# Tuning a nanobody against a RidA family protein

The starting design is a nanobody that sits against a short helix and a neighbouring strand of its target, a bacterial RidA family protein.

Target sequence: MSEERRAEGLPFSEAVRVGDLLILSGQIGRDPATRQLVGGGIGPETRQTLENIRATLERYGSSMDRVVKCTAMLADMAEWPAMNEVYTTFFPEHKPARSAFGASGLALGARVEIECWATVG

Starting nanobody: QWQLVESGGGLVQAGGSLRLSCTASGFTSRIISMGWYRQTAGNEREWVAFISSSGKAYYADSVKGRFTISRDNAKNTVYLQMNSLKPEDTAVYYCAASEGNSDIPSWGQGTPVTVSS

Computed backbone of the complex, before any changes:
Amino acid sequence: MSEERRAEGLPFSEAVRVGDLLILSGQIGRDPATRQLVGGGIGPETRQTLENIRATLERYGSSMDRVVKCTAMLADMAEWPAMNEVYTTFFPEHKPARSAFGASGLALGARVEIECWATVG
Amino acid sequence: QWQLVESGGGLVQAGGSLRLSCTASGFTSRIISMGWYRQTAGNEREWVAFISSSGKAYYADSVKGRFTISRDNAKNTVYLQMNSLKPEDTAVYYCAASEGNSDIPSWGQGTPVTVSS
Repeated sequence: MSEERRAEGLPFSEAVRVGDLLILSGQIGRDPATRQLVGGGIGPETRQTLENIRATLERYGSSMDRVVKCTAMLADMAEWPAMNEVYTTFFPEHKPARSAFGASGLALGARVEIECWATVG
Repeated sequence: QWQLVESGGGLVQAGGSLRLSCTASGFTSRIISMGWYRQTAGNEREWVAFISSSGKAYYADSVKGRFTISRDNAKNTVYLQMNSLKPEDTAVYYCAASEGNSDIPSWGQGTPVTVSS
């Protein structure tokens, strides 16, 4: 667990390993240095969210090309095209399974939250 | 069974205006967002503008300030007012609708728009 996770006292793990699977908590577009949502709306938030996922995967010995499933939660489904435009740049070769849907709201007023599962080992 | 029918495309000179419309019918669930993509020959479709059922609109950077999307929920119809048109706006414009129970939106057949210099 990172020092930031420990200091925050969160009631959940950032990732859990089950056999050859690594299951990540949902991520939002928080800047890792400031811990605040990045500005600029859905595009920058999607980019930062996926960068945070990549960093977490790499800390646990995995990688983006090992991702098998993602779930994208949107504060407004009308923003799906803008989210998808950024999302696809992180999976230029293989494409994980994906669900996407609208939620009534997301933590800190985020425009998007993404949860991914990956293989590890 | 479902349909998305676009209209209003055509030929216009640069600086001109067009208004596109799209009517949805035959969908089994509530449509929660509608909008437009466009595609030039040999390129991927790019999104243009989308609007939620509550009327909140979102625009791609390339069209902000020039295009306005609006929606008539009673008619399941979306409109795209395109002002200050440029030759680079030349494309086939596709209506899209999302029912919220699927990741992939439904697509119309497209309406061509040509902007001459």

Numbering is sequential along each chain, not by an antibody scheme. CDR1, CDR2 and the framework residues Tyr37 and Trp47 cover the target from Asp76 to Ala82, while CDR3 meets the target's Trp80 and the strand beside it. All structures and effects described here are computed predictions of the interface, not measurements.

## 1. Isoleucine in place of Ser52

Ser52, in CDR2, only grazes the target's Asp76 and Ala78. What does isoleucine do there?

It is predicted to diminish binding sharply. No reliable pose emerges, perhaps because a branched hydrophobic side chain crowds the charged Asp76.

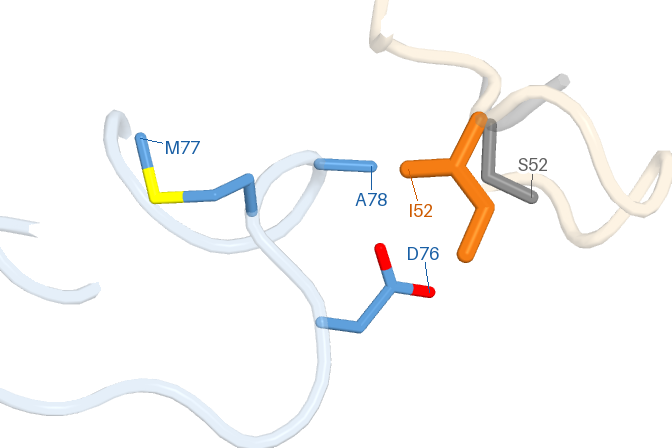
Isoleucine (orange) in place of Ser52 (gray), laid onto the earlier design's pose, with target Asp76, Met77 and Ala78 (blue). In every panel, a dashed line is a polar contact in that particular model; some don't hold up in repeat predictions, and the text doesn't count them.

## 2. Threonine in place of Tyr58

Tyr58, in CDR2, hydrogen-bonds to the target's Asp76 and lies against Asp76, Ala78 and Glu79. How does threonine compare?

The variant is predicted to bind far more weakly, and its placement is uncertain. Threonine keeps a hydroxyl but probably lacks the ring's reach and packing surface.

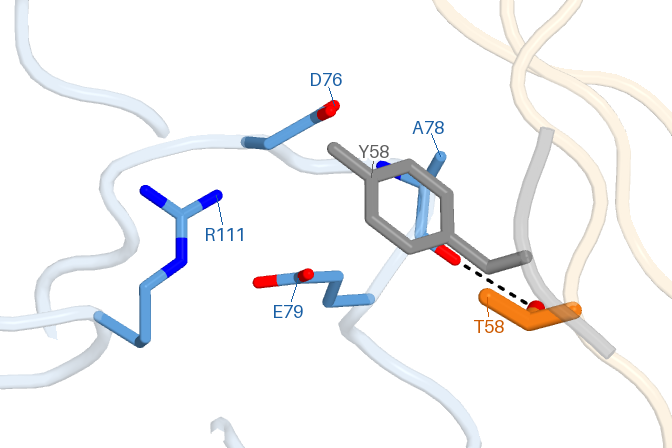
Threonine in place of Tyr58, with target Asp76, Ala78, Glu79 and Arg111.

## 3. Isoleucine in place of Asp103

Asp103, in CDR3, hydrogen-bonds to the target's Trp80 through both backbone and side chain, forms a salt bridge with its Arg98 and touches its Ala100. What follows from isoleucine?

The predicted effect is strongly negative, with no dependable pose. A hydrocarbon side chain offers neither charge nor hydrogen bonds, which likely explains the loss.

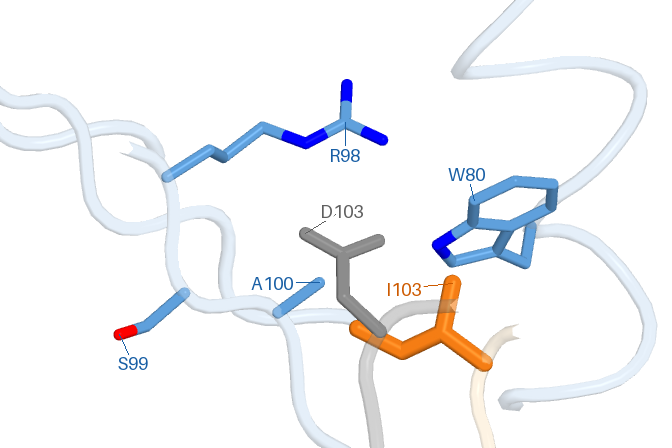
Isoleucine in place of Asp103, with target Trp80, Arg98, Ser99 and Ala100.

## 4. Phenylalanine in place of Ser98

The binder's Ser98, in CDR3, just brushes the target's Met77. What does an aromatic ring change?

It is predicted to boost binding greatly, and this variant becomes the best design so far. Phe98 rests against the target's Met77 and Trp80, probably covering hydrophobic surface that serine leaves open. Nearby, the binder's Asp103 gains contact with target Ser99 but loses its backbone hydrogen bond to Trp80, and the binder's Pro105 eases off that tryptophan.

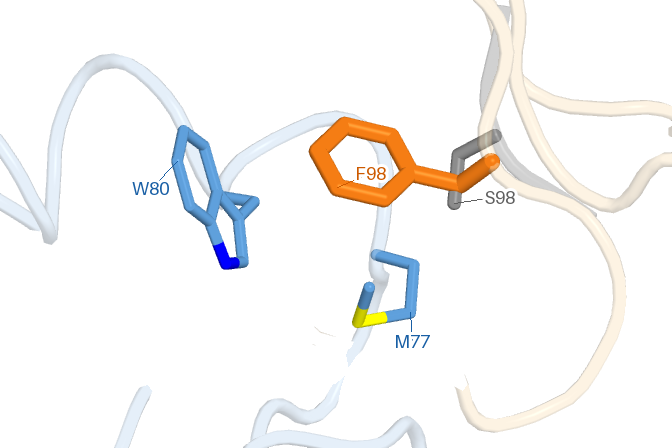
Phenylalanine in place of Ser98, with target Met77 and Trp80.

## 5. Isoleucine in place of Pro105

With Phe98 carried forward, Pro105 in CDR3 scarcely reaches the target's Trp80. How does isoleucine fare?

This variant is predicted to bind much more weakly and cannot be placed with confidence. Proline's constrained backbone may help hold CDR3 in shape.

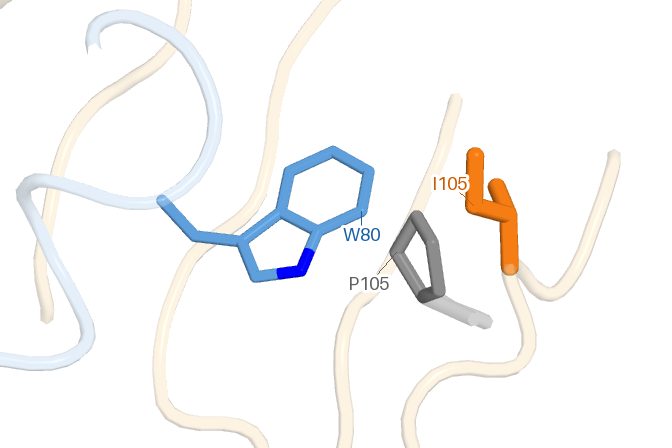
Isoleucine in place of Pro105, with target Trp80.

## 6. Tryptophan in place of Phe50

Phe50, in CDR2, presses against Ala78 and Pro81 on the target's helix. What happens with a larger ring system?

The mutation is predicted to diminish binding severely. No trustworthy pose results, possibly because tryptophan overfills a space that fits phenylalanine.

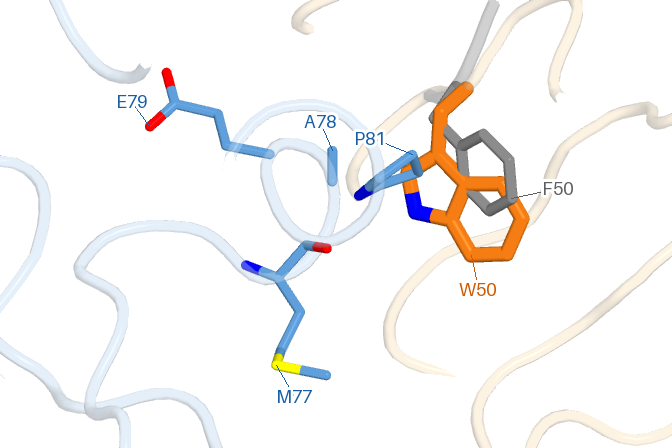
Tryptophan in place of Phe50, with target Met77, Ala78, Glu79 and Pro81.

## 7. Leucine in place of Pro105

The binder's Pro105 lightly touches the target's Trp80. What about leucine, which branches farther from the backbone than isoleucine?

The predicted effect is again strongly negative, and the pose is unresolved. Moving the branch does not help, suggesting that losing proline is the problem.

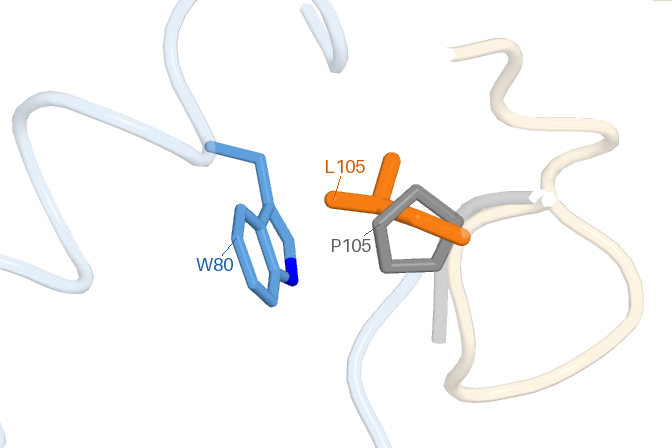
Leucine in place of Pro105, laid onto the earlier design's pose, with target Trp80.

## 8. Glycine in place of Ser52

The binder's Ser52 skims the target's Asp76 and Ala78. What if its side chain is removed?

Predicted binding is essentially unchanged, and serine stays. Glycine makes the same faint contacts, so the hydroxyl appears to contribute little.

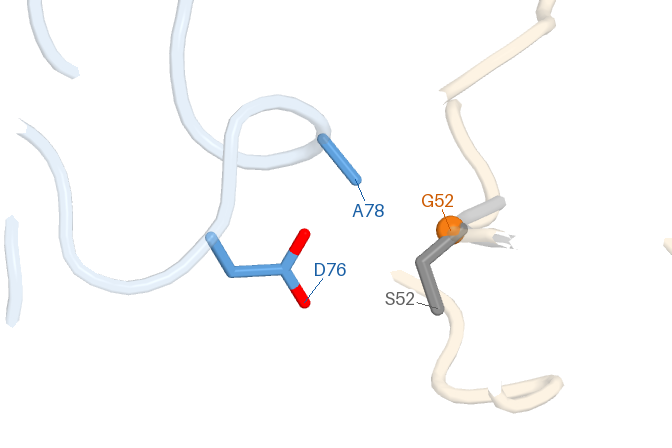
Glycine in place of Ser52, with target Asp76 and Ala78.

## 9. Threonine in place of Tyr58, alongside Phe98

The binder's Tyr58 still hydrogen-bonds to the target's Asp76 and covers Asp76, Ala78 and Glu79. How does threonine fare now that Phe98 is present?

It is predicted to bind far more weakly than the best design so far. Thr58 touches Ala78 and Glu79 and hydrogen-bonds to the Ala78 backbone, while the binder's Ser52 takes up a hydrogen bond to Asp76. Binder Ser33 shifts from target Ala78 to Met77, binder Trp47 reaches target Glu85, and binder Tyr37 leaves target Pro81. These adjustments apparently cannot replace the tyrosine.

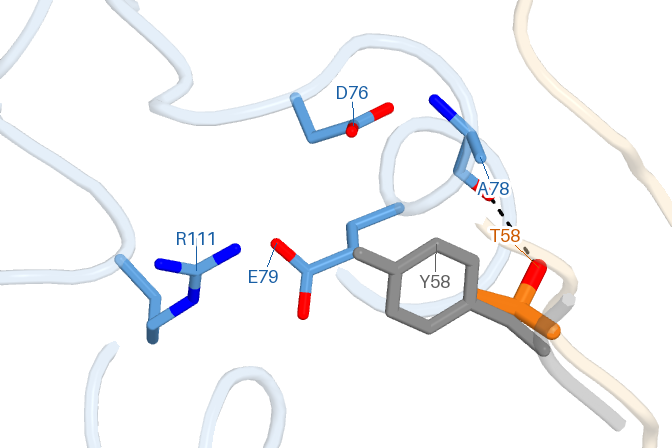
Threonine in place of Tyr58, with target Asp76, Ala78, Glu79 and Arg111.

## 10. Serine in place of Lys56

Lys56, in CDR2, has only marginal contact with the target's Asp76 and Ala78. What does a short, uncharged serine do?

It is predicted to diminish binding steeply, leaving no reliable pose. Lysine's slight contacts do not explain so large an effect.

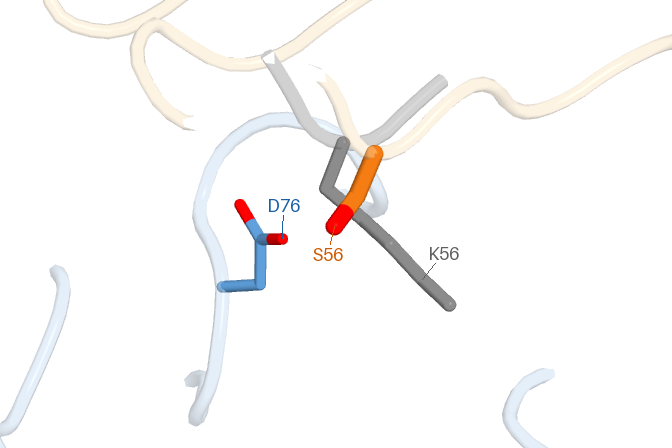
Serine in place of Lys56, with target Asp76.

## 11. Methionine in place of Ser52

The binder's Ser52 sits at the fringe of the target's Asp76 and Ala78. How does a long, flexible methionine compare?

The variant is predicted to bind much more weakly, with no convincing placement. Since glycine is tolerated and isoleucine is not, limited room is the likely cause.

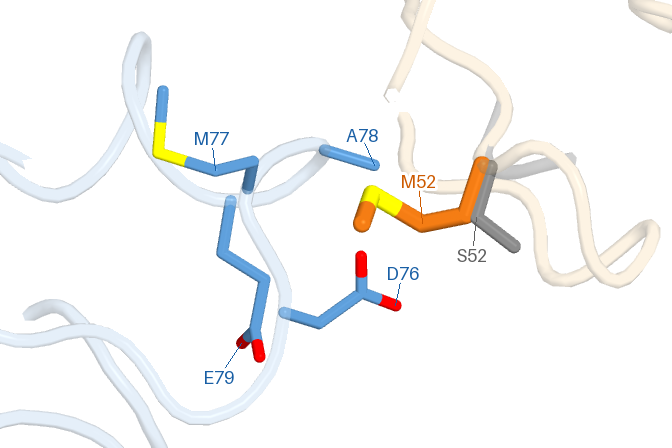
Methionine in place of Ser52, laid onto the earlier design's pose, with target Asp76, Met77, Ala78 and Glu79.

## 12. Alanine in place of Pro105

The binder's Pro105 makes glancing contact with the target's Trp80. What happens with a small replacement?

Alanine has a strongly negative predicted effect and gives no dependable pose. Small and large replacements fare alike, pointing to proline's backbone geometry more than its size.

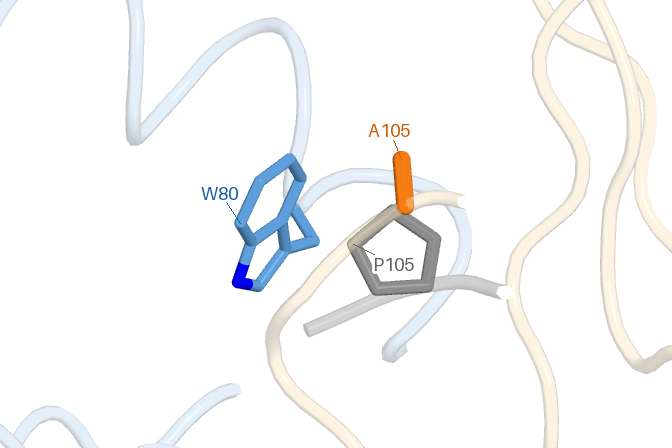
Alanine in place of Pro105, with target Trp80.

## 13. Glycine in place of Ser102

Ser102, in CDR3, brushes the target's Met77 and Ala100. What does glycine do here?

It is predicted to diminish binding. The same light contacts remain, so they offer no explanation, though glycine may make the loop too flexible.

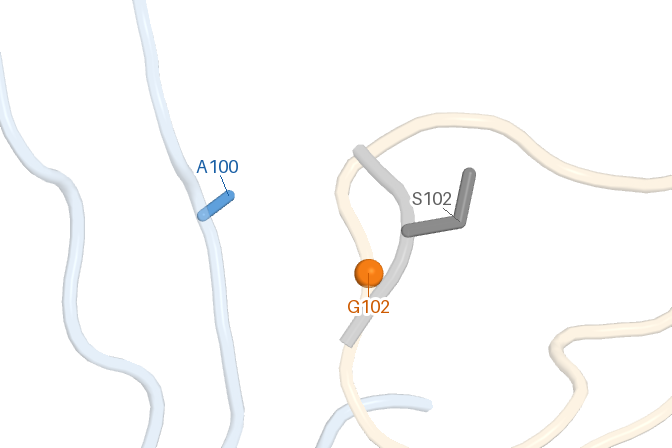
Glycine in place of Ser102, with target Ala100.

## 14. Alanine in place of Ser33

Ser33, in CDR1, rests on the target's Ala78. What follows from removing its hydroxyl?

The variant is predicted to bind more tightly and becomes the best design so far. Ala33 keeps the same contact, and its methyl group is probably a better partner for the nonpolar Ala78.

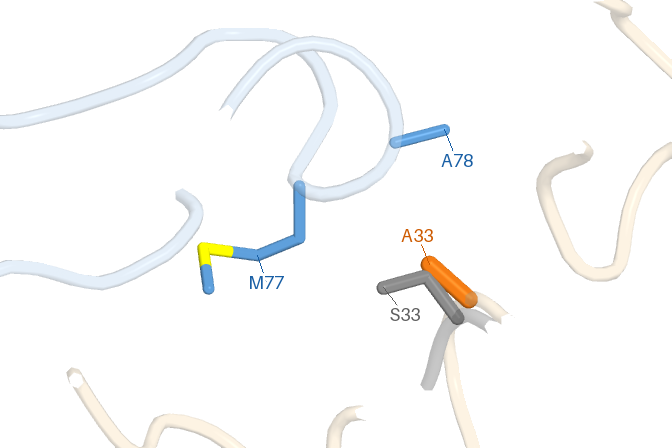
Alanine in place of Ser33, with target Met77 and Ala78.

## 15. Valine in place of Tyr58

With Ala33 and Phe98 carried forward, the binder's Tyr58 spans the target's Asp76, Ala78 and Glu79, hydrogen-bonding to the first. How does valine compare?

The predicted effect is large and negative. Val58 keeps Ala78 and Glu79 but loses Asp76. The binder's Ser52 now hydrogen-bonds to Asp76, its Lys56 settles against Asp76 and Glu79, and its Asp103 loses target Ser99. As with threonine, the neighbours seem unable to make up for tyrosine's reach.

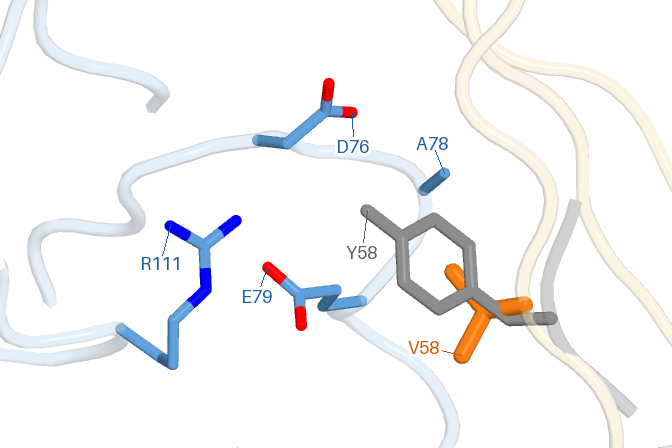
Valine in place of Tyr58, with target Asp76, Ala78, Glu79 and Arg111.

## 16. Threonine in place of Lys56

The binder's Lys56 now grazes only the target's Asp76. What does threonine change?

Predicted binding stays about level, and lysine is retained. Thr56 also grazes Asp76, so a positive charge seems dispensable. The contacts do not explain why serine, tried before Ala33 is present, fares so differently.

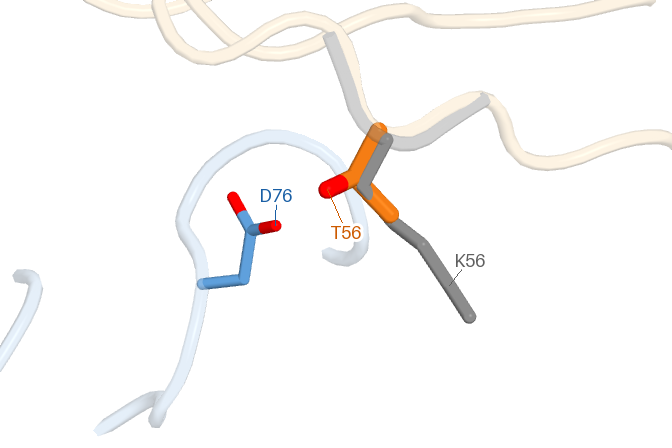
Threonine in place of Lys56, with target Asp76.

## What this target wants from a binder

The best design of the series has alanine in place of Ser33 and phenylalanine in place of Ser98. It is predicted to bind far more tightly than the start, with moderate confidence in the modelled interface.

Final nanobody: QWQLVESGGGLVQAGGSLRLSCTASGFTSRIIAMGWYRQTAGNEREWVAFISSSGKAYYADSVKGRFTISRDNAKNTVYLQMNSLKPEDTAVYYCAAFEGNSDIPSWGQGTPVTVSS

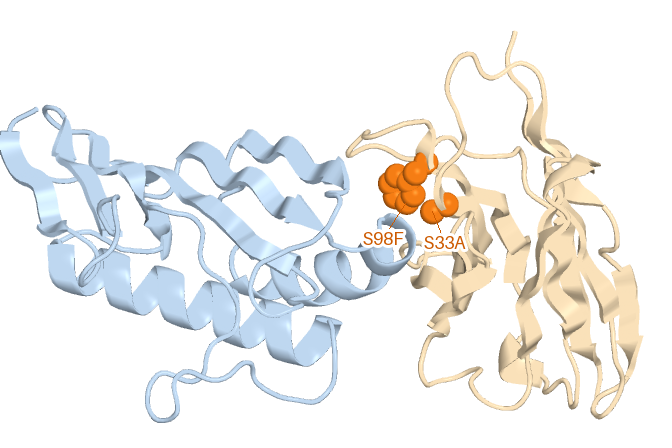
The final complex, with the target pale blue, the binder pale orange and side chains that differ from the start as orange spheres.

The predictions favor nonpolar cover for the target's helix. That means an aromatic ring at binder position 98 against target Met77 and Trp80, and a small alanine at binder position 33 against target Ala78. The binder's Phe50 adds to this surface, as do its Ile32, Tyr37 and Trp47, three positions left untested.

They also favor polar anchors on either side: binder Tyr58 reaching target Asp76, and binder Asp103 pairing with target Arg98 and Trp80. In the final model, Asp103 also hydrogen-bonds to the backbone of target Ala100, while binder Asn101 meets the target's Phe101 and the backbone of its Gly102.

Lightly touching binder positions matter too, with the predictions favoring a small residue at 52, proline at 105 and serine over glycine at 102. They argue against shortening Tyr58, enlarging Phe50 to tryptophan, making Asp103 hydrophobic or putting serine at 56.